User: The target is an ABM domain-containing protein: MWAVTRSIKFQNKLAKEAIINALKSRSKDMFQDGDMIIRAFTNVTENSIEIFHLFKNKEYVNKQRAGWTNQFWQDIREMGGTVSFTEGECEVEYSPRIDLKDFSKIE
The starting nanobody, numbered sequentially: QVQLQESGGGLVQPGGSLRLSCAASGFTSGFEFPRWYRQAPGEEREFVAFIFVDVGLINYADSVKGRFTISRDNGKNTLYLQMNSLKPEDTAVYFCVASKPFSRPSWGQGTQVTVSS

Predicted structure:
């Protein structure tokens, strides 16, 4: 599995709300390919956010970077925001009360 | 398809002013993320200015801050770039650019600005 964490600061709260809502409107496309497994949003301040993405493999991340997702991050920078990220291979530990065994089957 | 048409380019002396206009056609709802880029000969395209009226946000490249003003006509789907105190370094083809979120941007054909004595 491959994880990408993005840290984003917006110039104002309204810009944060508008852009994050637009990102959430694309969630179905990201999950339907079966490559995005988890996305989590951490509201760090009223105008900043941290976004964790977990993918099946690095190849999906590279494909998305060649497509629309790099333009999306560039749009944030052009509106005066900042975007940074870290990424790497991800080993997942989870509660024994949670069953993730079927997440590879997508309808 | 969205089409963008720039106008207002020309030859101007250093210290002069020009106003660029960009008219959008084919948008049913107008510009989404309208902005200006420029490209000097042999160079990469460079960001100039961005406007997001709905959230009260304007951003400029450092090289043009205080000299250029981006604005938008509320009623006519028209984007403007007022360029003051022009320098020879501002010589470039200026492009109007717009995109919906998560879509490839649409580019105009560009308008030439030449700053020379």
């Amino acid at each position: 599995m491959w994880a990408v964490t993005r840290s984003i600061k917006f110039q104002n709260k309204l810009a944060k709300e508008a852009i994050i809502n637009a990102l959430k409107s694309r969630s179905k496309d990201m999950f339907q390919d079966g490559d995005m497994i988890i996305r989590a949003f951490t509201n760090v301040t009223e105008n900043s956010i941290e976004i964790f993405h977990l993918f099946k493999n690095k190849e999906y991340v590279n494909k998305q970077r060649a497509g629309w997702t790099n333009q999306f991050w560039q749009d944030i920078r052009e509106m005066g925001g900042t975007v940074s990220f870290t990424e790497g291979e991800c080993e997942v530990e989870y509660s024994p009360r949670i069953d993730l065994k079927d997440f590879s089957k997508i309808e | 398809q969205v089409q963008l048409q720039e106008s207002g380019g020309g030859l101007v002396q250093p210290g002069g002013s020009l106003r660029l206009s960009c008219a959008a056609s084919g948008f049913t709802s107008g510009f989404e993320f309208p902005r200006w880029y420029r490209q000097a000969p042999g160079e990469e395209r460079e960001f100039v200015a961005f406007i997001f009226v709905d959230v009260g946000l304007i951003n400029y490249a450092d090289s043009v801050k205080g000299r250029f003003t981006i604005s938008r006509d509320n009623g006519k789907n028209t984007l403007y770039l007022q360029m003051n105190s022009l320098k020879p370094e501002d010589t470039a083809v200026y492009f109007c650019v717009a995109s919906k979120p998560f879509s490839r941007p649409s580019w105009g054909q560009g308008t030439q600005v030449t700053v020379s004595s």

Expert: All structures and binding effects here are model predictions, so experiments could show something different.

User: What does V55I/L57T/P105L do to the binder?

Expert: Val55 touches target Leu14 and Ala15, with a backbone hydrogen bond to Asn12. Leu57 rests against target Gln11 and Met79, and Pro105 against target Gln71. Predicted affinity hardly changes, so the starting design remains the parent sequence. Ile55 loses the bond to Asn12, while Thr57 gains one but leaves Met79. Leu105 still meets Gln71, and binder Phe52 reaches target Ile19. These gains and losses may cancel.

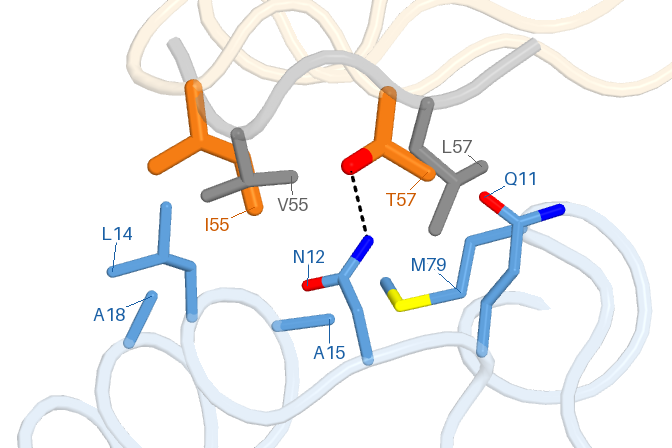
V55I/L57T near target Gln11, Asn12, Leu14, Ala15 and Met79, with old side chains gray, new ones orange and target residues blue. These views use one predicted model apiece and draw its polar contacts as dashes; only those that persist from model to model count as bonds in the text.

User: What about F102Y?

Expert: Phe102, in CDR3, nestles among target Ala22, Leu23, Arg26, Trp68 and Phe72. The mutation is expected to reduce affinity and is dropped. The variant cannot be placed reliably, but an added hydroxyl may be unwelcome in this largely nonpolar site.

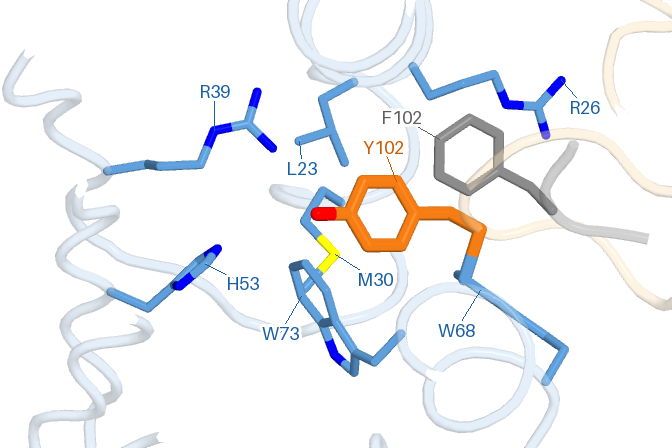
F102Y with target Leu23, Arg26, Met30 and Trp68.

User: And I58T/P101M?

Expert: Ile58 has no lasting target contact, and Pro101 only grazes target Ala22. The pair is expected to enhance affinity and joins the parent sequence. Thr58 makes a backbone hydrogen bond to target Gln11, while Met101 lies against target Ile19 and Ala22. Flexible, nonpolar methionine plausibly suits that helix face, though either mutation could be responsible.

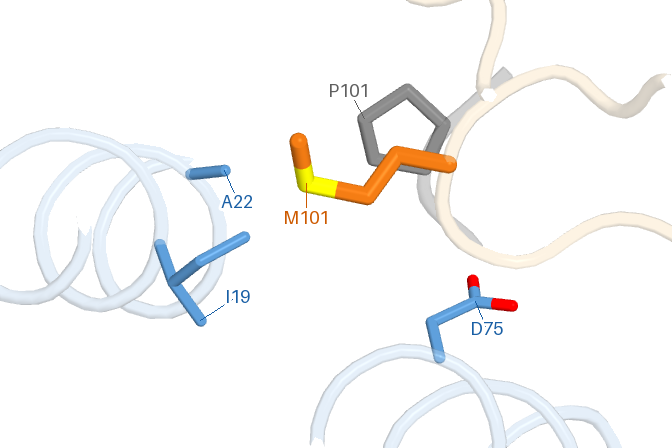
P101M with target Ile19, Ala22 and Asp75.

User: How does F102I fare?

Expert: Here Phe102 contacts target Ala22, Arg26, Trp68 and Phe72. Reduced affinity is expected, so phenylalanine stays. Ile102 keeps those partners, adding target Leu23 and a backbone hydrogen bond to Arg26. The contacts alone don't explain the loss; perhaps a flat, nonpolar ring fits better.

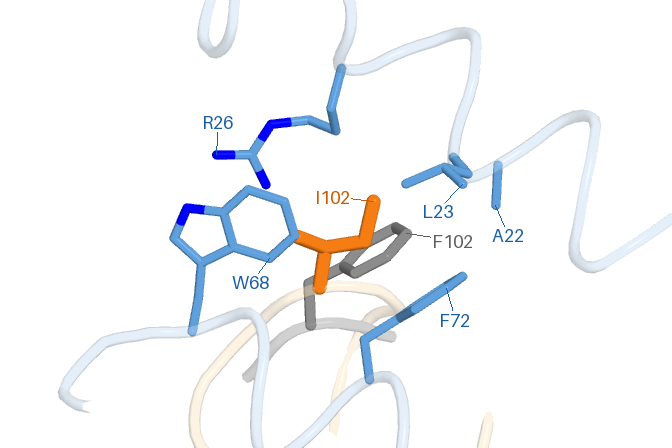
F102I among target Ala22, Leu23, Arg26, Trp68 and Phe72.

User: What happens with E32D/V55I/P105L?

Expert: Glu32 has no steady partner, Val55 contacts target Asn12, Leu14 and Ala15, and Pro105 brushes target Gln71. This variant is expected to enhance affinity and becomes the parent sequence. Asp32 stays unengaged, Ile55 keeps Leu14 and Ala15 without the Asn12 bond, and Leu105 sits more fully against Gln71. Larger nonpolar side chains may help, but the same two gave no gain alongside L57T, so the credit is unresolved.

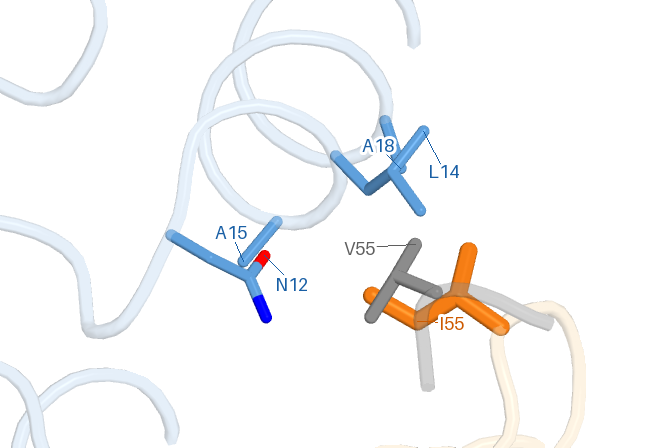
V55I beside target Asn12, Leu14, Ala15 and Ala18.

User: What about I55H/S99P/F102L?

Expert: Ile55 touches target Leu14 and Ala15, Ser99 skims target Asp75, and Phe102 occupies the site by target Trp68 and Phe72. A large reduction in affinity is expected, and the parent sequence stands. No dependable binding pose emerges. Proline could distort CDR3, and the other mutations could weaken nonpolar packing.

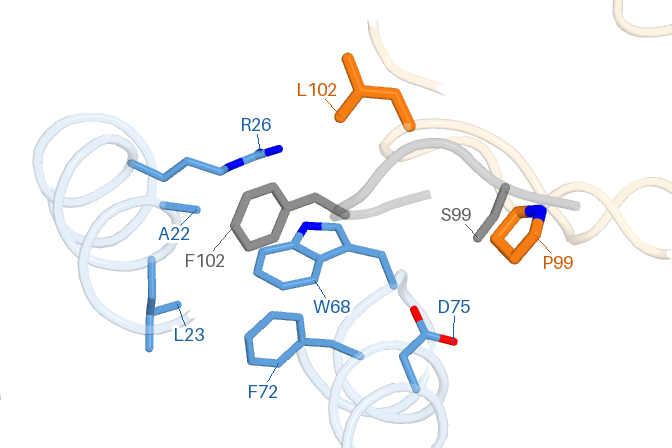
F102L and S99P overlaid on the earlier pose, near target Arg26, Trp68, Phe72 and Asp75.

User: And F50Y/R104Q?

Expert: Phe50 presses against target Glu78 and Met79, while Arg104 has no stable contact. The pair is expected to reduce affinity sharply and is discarded. Its placement is uncertain. There may be little room for a hydroxyl at position 50, but that effect isn't isolated.

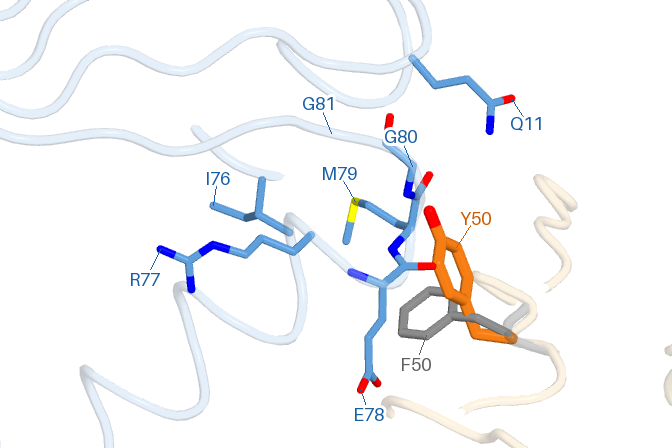
F50Y overlaid on the earlier pose, near target Glu78, Met79 and Gly80.

User: What does G30S do?

Expert: Gly30, in CDR1, makes no consistent target contact. Expected affinity is about the same, so glycine stays. Serine finds no partner either, which probably explains the indifference.

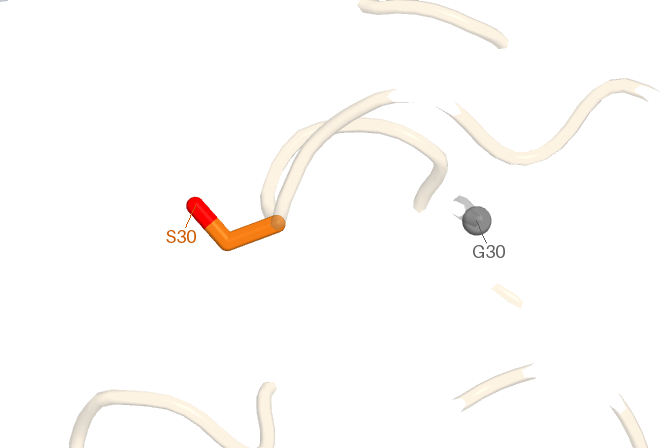
G30S with the old binder overlaid on the new pose and no target residue close enough to draw.

User: How about S99D?

Expert: Ser99 lightly touches target Asp75. This mutation alone is expected to reduce affinity greatly and is rejected. There is no trustworthy pose to inspect, but the new carboxylate would plausibly repel Asp75 or disturb its salt bridge with binder Arg35.

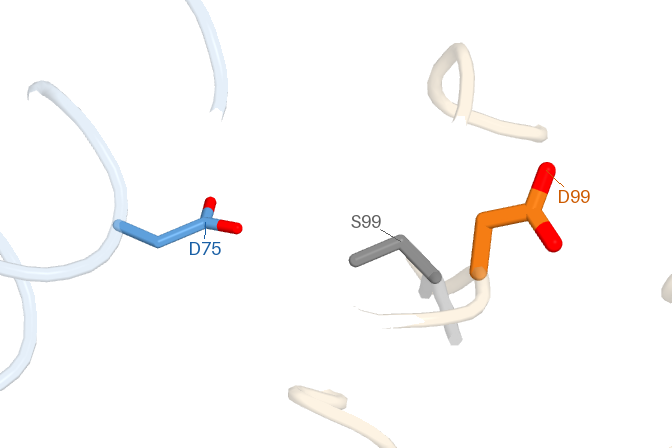
S99D overlaid on the earlier pose, beside target Asp75.

User: And F52W/R104A?

Expert: Phe52 covers target Ala18, Ile19 and Met79, while Arg104 lacks a steady partner. Affinity is expected to hold level, and neither mutation is kept. Trp52 retains those contacts and adds target Ala15, while Ala104 stays unengaged. The patch seems to accept a larger ring without clear benefit.

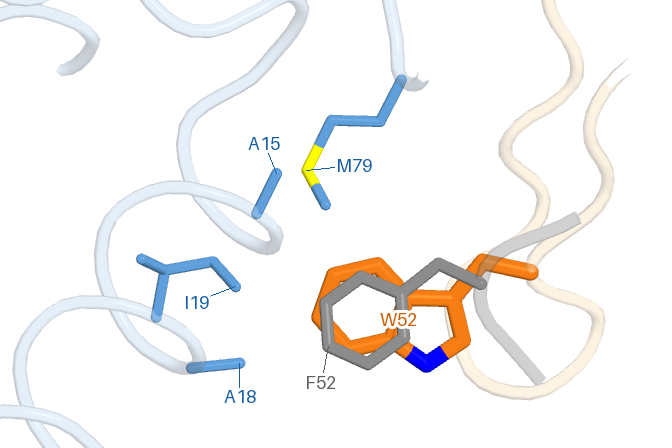
F52W with target Ala15, Ala18, Ile19 and Met79.

User: What does F102L do by itself?

Expert: Phe102 spans target Ala22, Leu23, Arg26, Trp68 and Phe72. Leucine is expected to reduce affinity, so it isn't adopted. It keeps Arg26, Trp68 and Phe72 but loses Ala22 and Leu23, suggesting that it fills the site less completely.

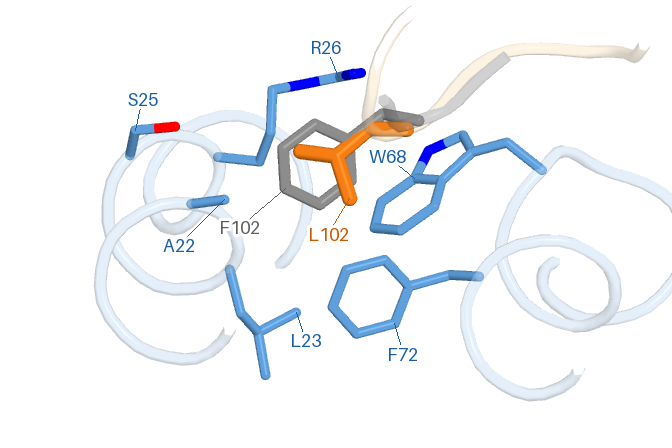
F102L among target Ala22, Leu23, Arg26, Trp68 and Phe72.

User: What about D54A?

Expert: Asp54, in CDR2, has no persistent target contact. Enhanced affinity is expected, and the mutation enters the parent sequence. Ala54 has no partner either, so contacts don't explain the gain. An effect on loop shape or charge is possible.

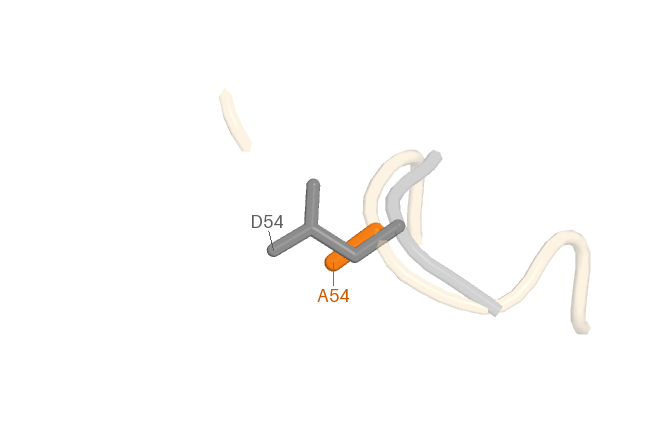
D54A, with no target residue near enough to show.

User: How does F50I/L105W fare?

Expert: Phe50 lies against target Glu78 and Met79, and Leu105 against target Gln71. The variant is expected to reduce affinity and is set aside. Both positions keep their partners, and Trp105 adds target Gln74 and a backbone hydrogen bond to Gln71. However, binder Thr58 loses its bond to target Gln11, and binder Asn59 its packing against target Glu78 and Gly80. Either mutation might unsettle CDR2.

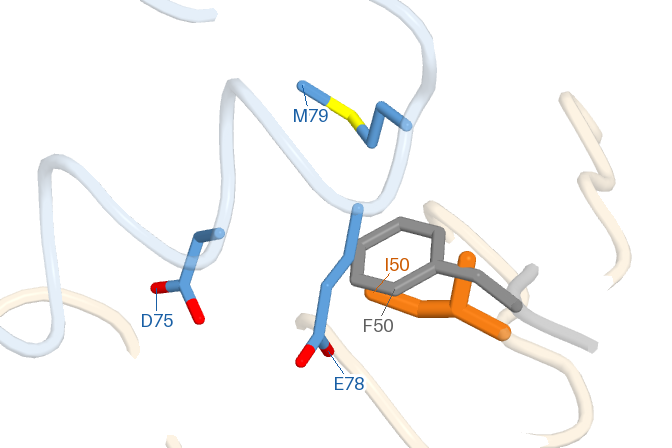
F50I with target Asp75, Glu78 and Met79.

User: And F102H/R104E?

Expert: Phe102 sits by target Trp68 and Phe72, and in the current parent sequence Arg104 hydrogen-bonds to the backbone of target Ala66 and Gly67. Much lower affinity is expected, so neither mutation is retained. The pose is unresolved. Histidine may be too polar for its site, and glutamate cannot donate arginine's hydrogen bonds.

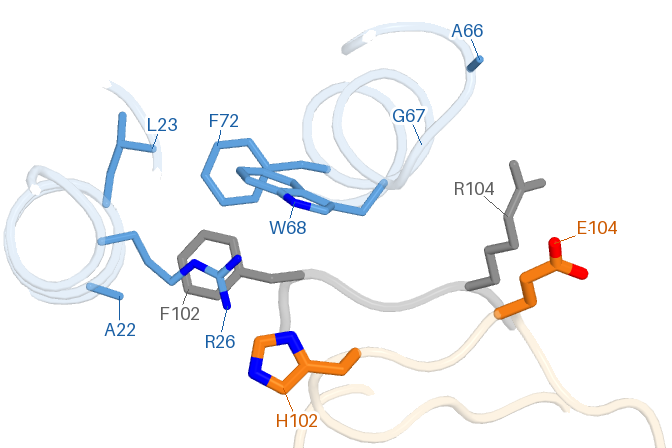
F102H/R104E overlaid on the earlier pose, near target Ala66, Gly67, Trp68 and Phe72.

User: What happens with R104L?

Expert: Arg104 bonds to the target backbone at Ala66 and Gly67. No appreciable change in affinity is expected, and arginine remains. Leu104 only brushes target Gly67, Trp68 and Gln71, so the lost hydrogen bonds probably contribute little.

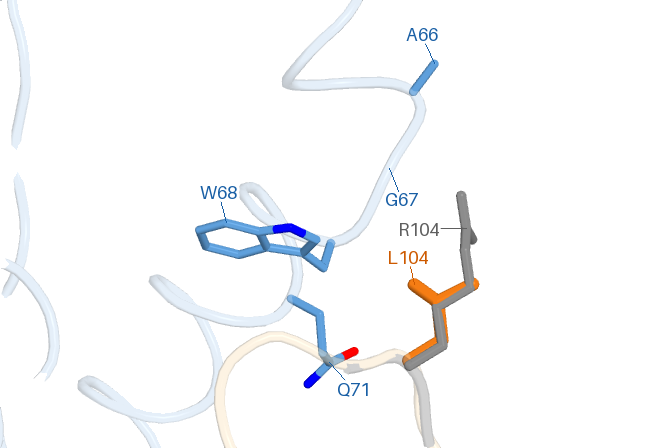
R104L near target Ala66, Gly67, Trp68 and Gln71.

User: What about F50D/F52N/F102W?

Expert: Phe50 meets target Glu78 and Met79, Phe52 meets target Ala18, Ile19 and Met79, and Phe102 fills the site by target Trp68. Together the mutations are expected to reduce affinity severely, leaving the parent sequence unchanged. No reliable pose results. Asp50 could repel Glu78, Asn52 sacrifices nonpolar surface, and Trp102 may be too bulky, but their effects can't be separated.

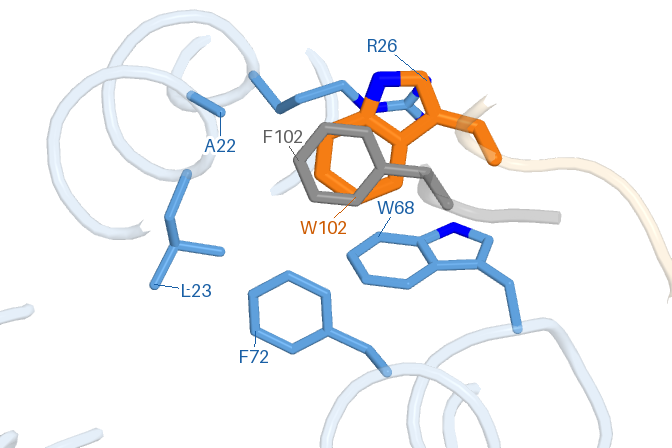
F102W overlaid on the earlier pose, among target Ala22, Leu23, Arg26, Trp68 and Phe72.

User: Which design is best overall, and what does this target want?

Expert: The best carries E32D/D54A/V55I/I58T/P101M/P105L and is expected to have much higher affinity than the start: QVQLQESGGGLVQPGGSLRLSCAASGFTSGFDFPRWYRQAPGEEREFVAFIFVAIGLTNYADSVKGRFTISRDNGKNTLYLQMNSLKPEDTAVYFCVASKMFSRLSWGQGTQVTVSS

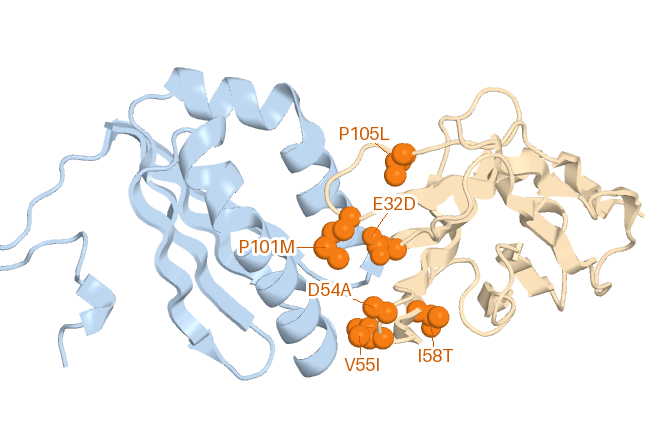
The final complex, with the target pale blue, the binder pale orange and side chains that differ from the start as orange spheres.

Its confidently modelled interface favors nonpolar side chains along the target's helices. The clearest preference is binder Phe102, where tyrosine, isoleucine and leucine each lower predicted affinity. Binder Phe33, Phe50, Leu57 and an aromatic residue at 52 surround target Met79. Binder Arg35 forms salt bridges with target Asp75 and Glu78, and binder Tyr37, Phe47 and Asn59 also engage Glu78, though no variant tests these four positions.

The predictions also favor binder Ile55, Met101 and Leu105 for packing and Thr58 with its backbone hydrogen bond, although only as parts of combined mutations. Ala54 is favored without any steady contact, and positions 30 and 104 tolerate some change. They argue against aspartate at 99 and replacing Phe102, and, less directly, against replacing Phe50.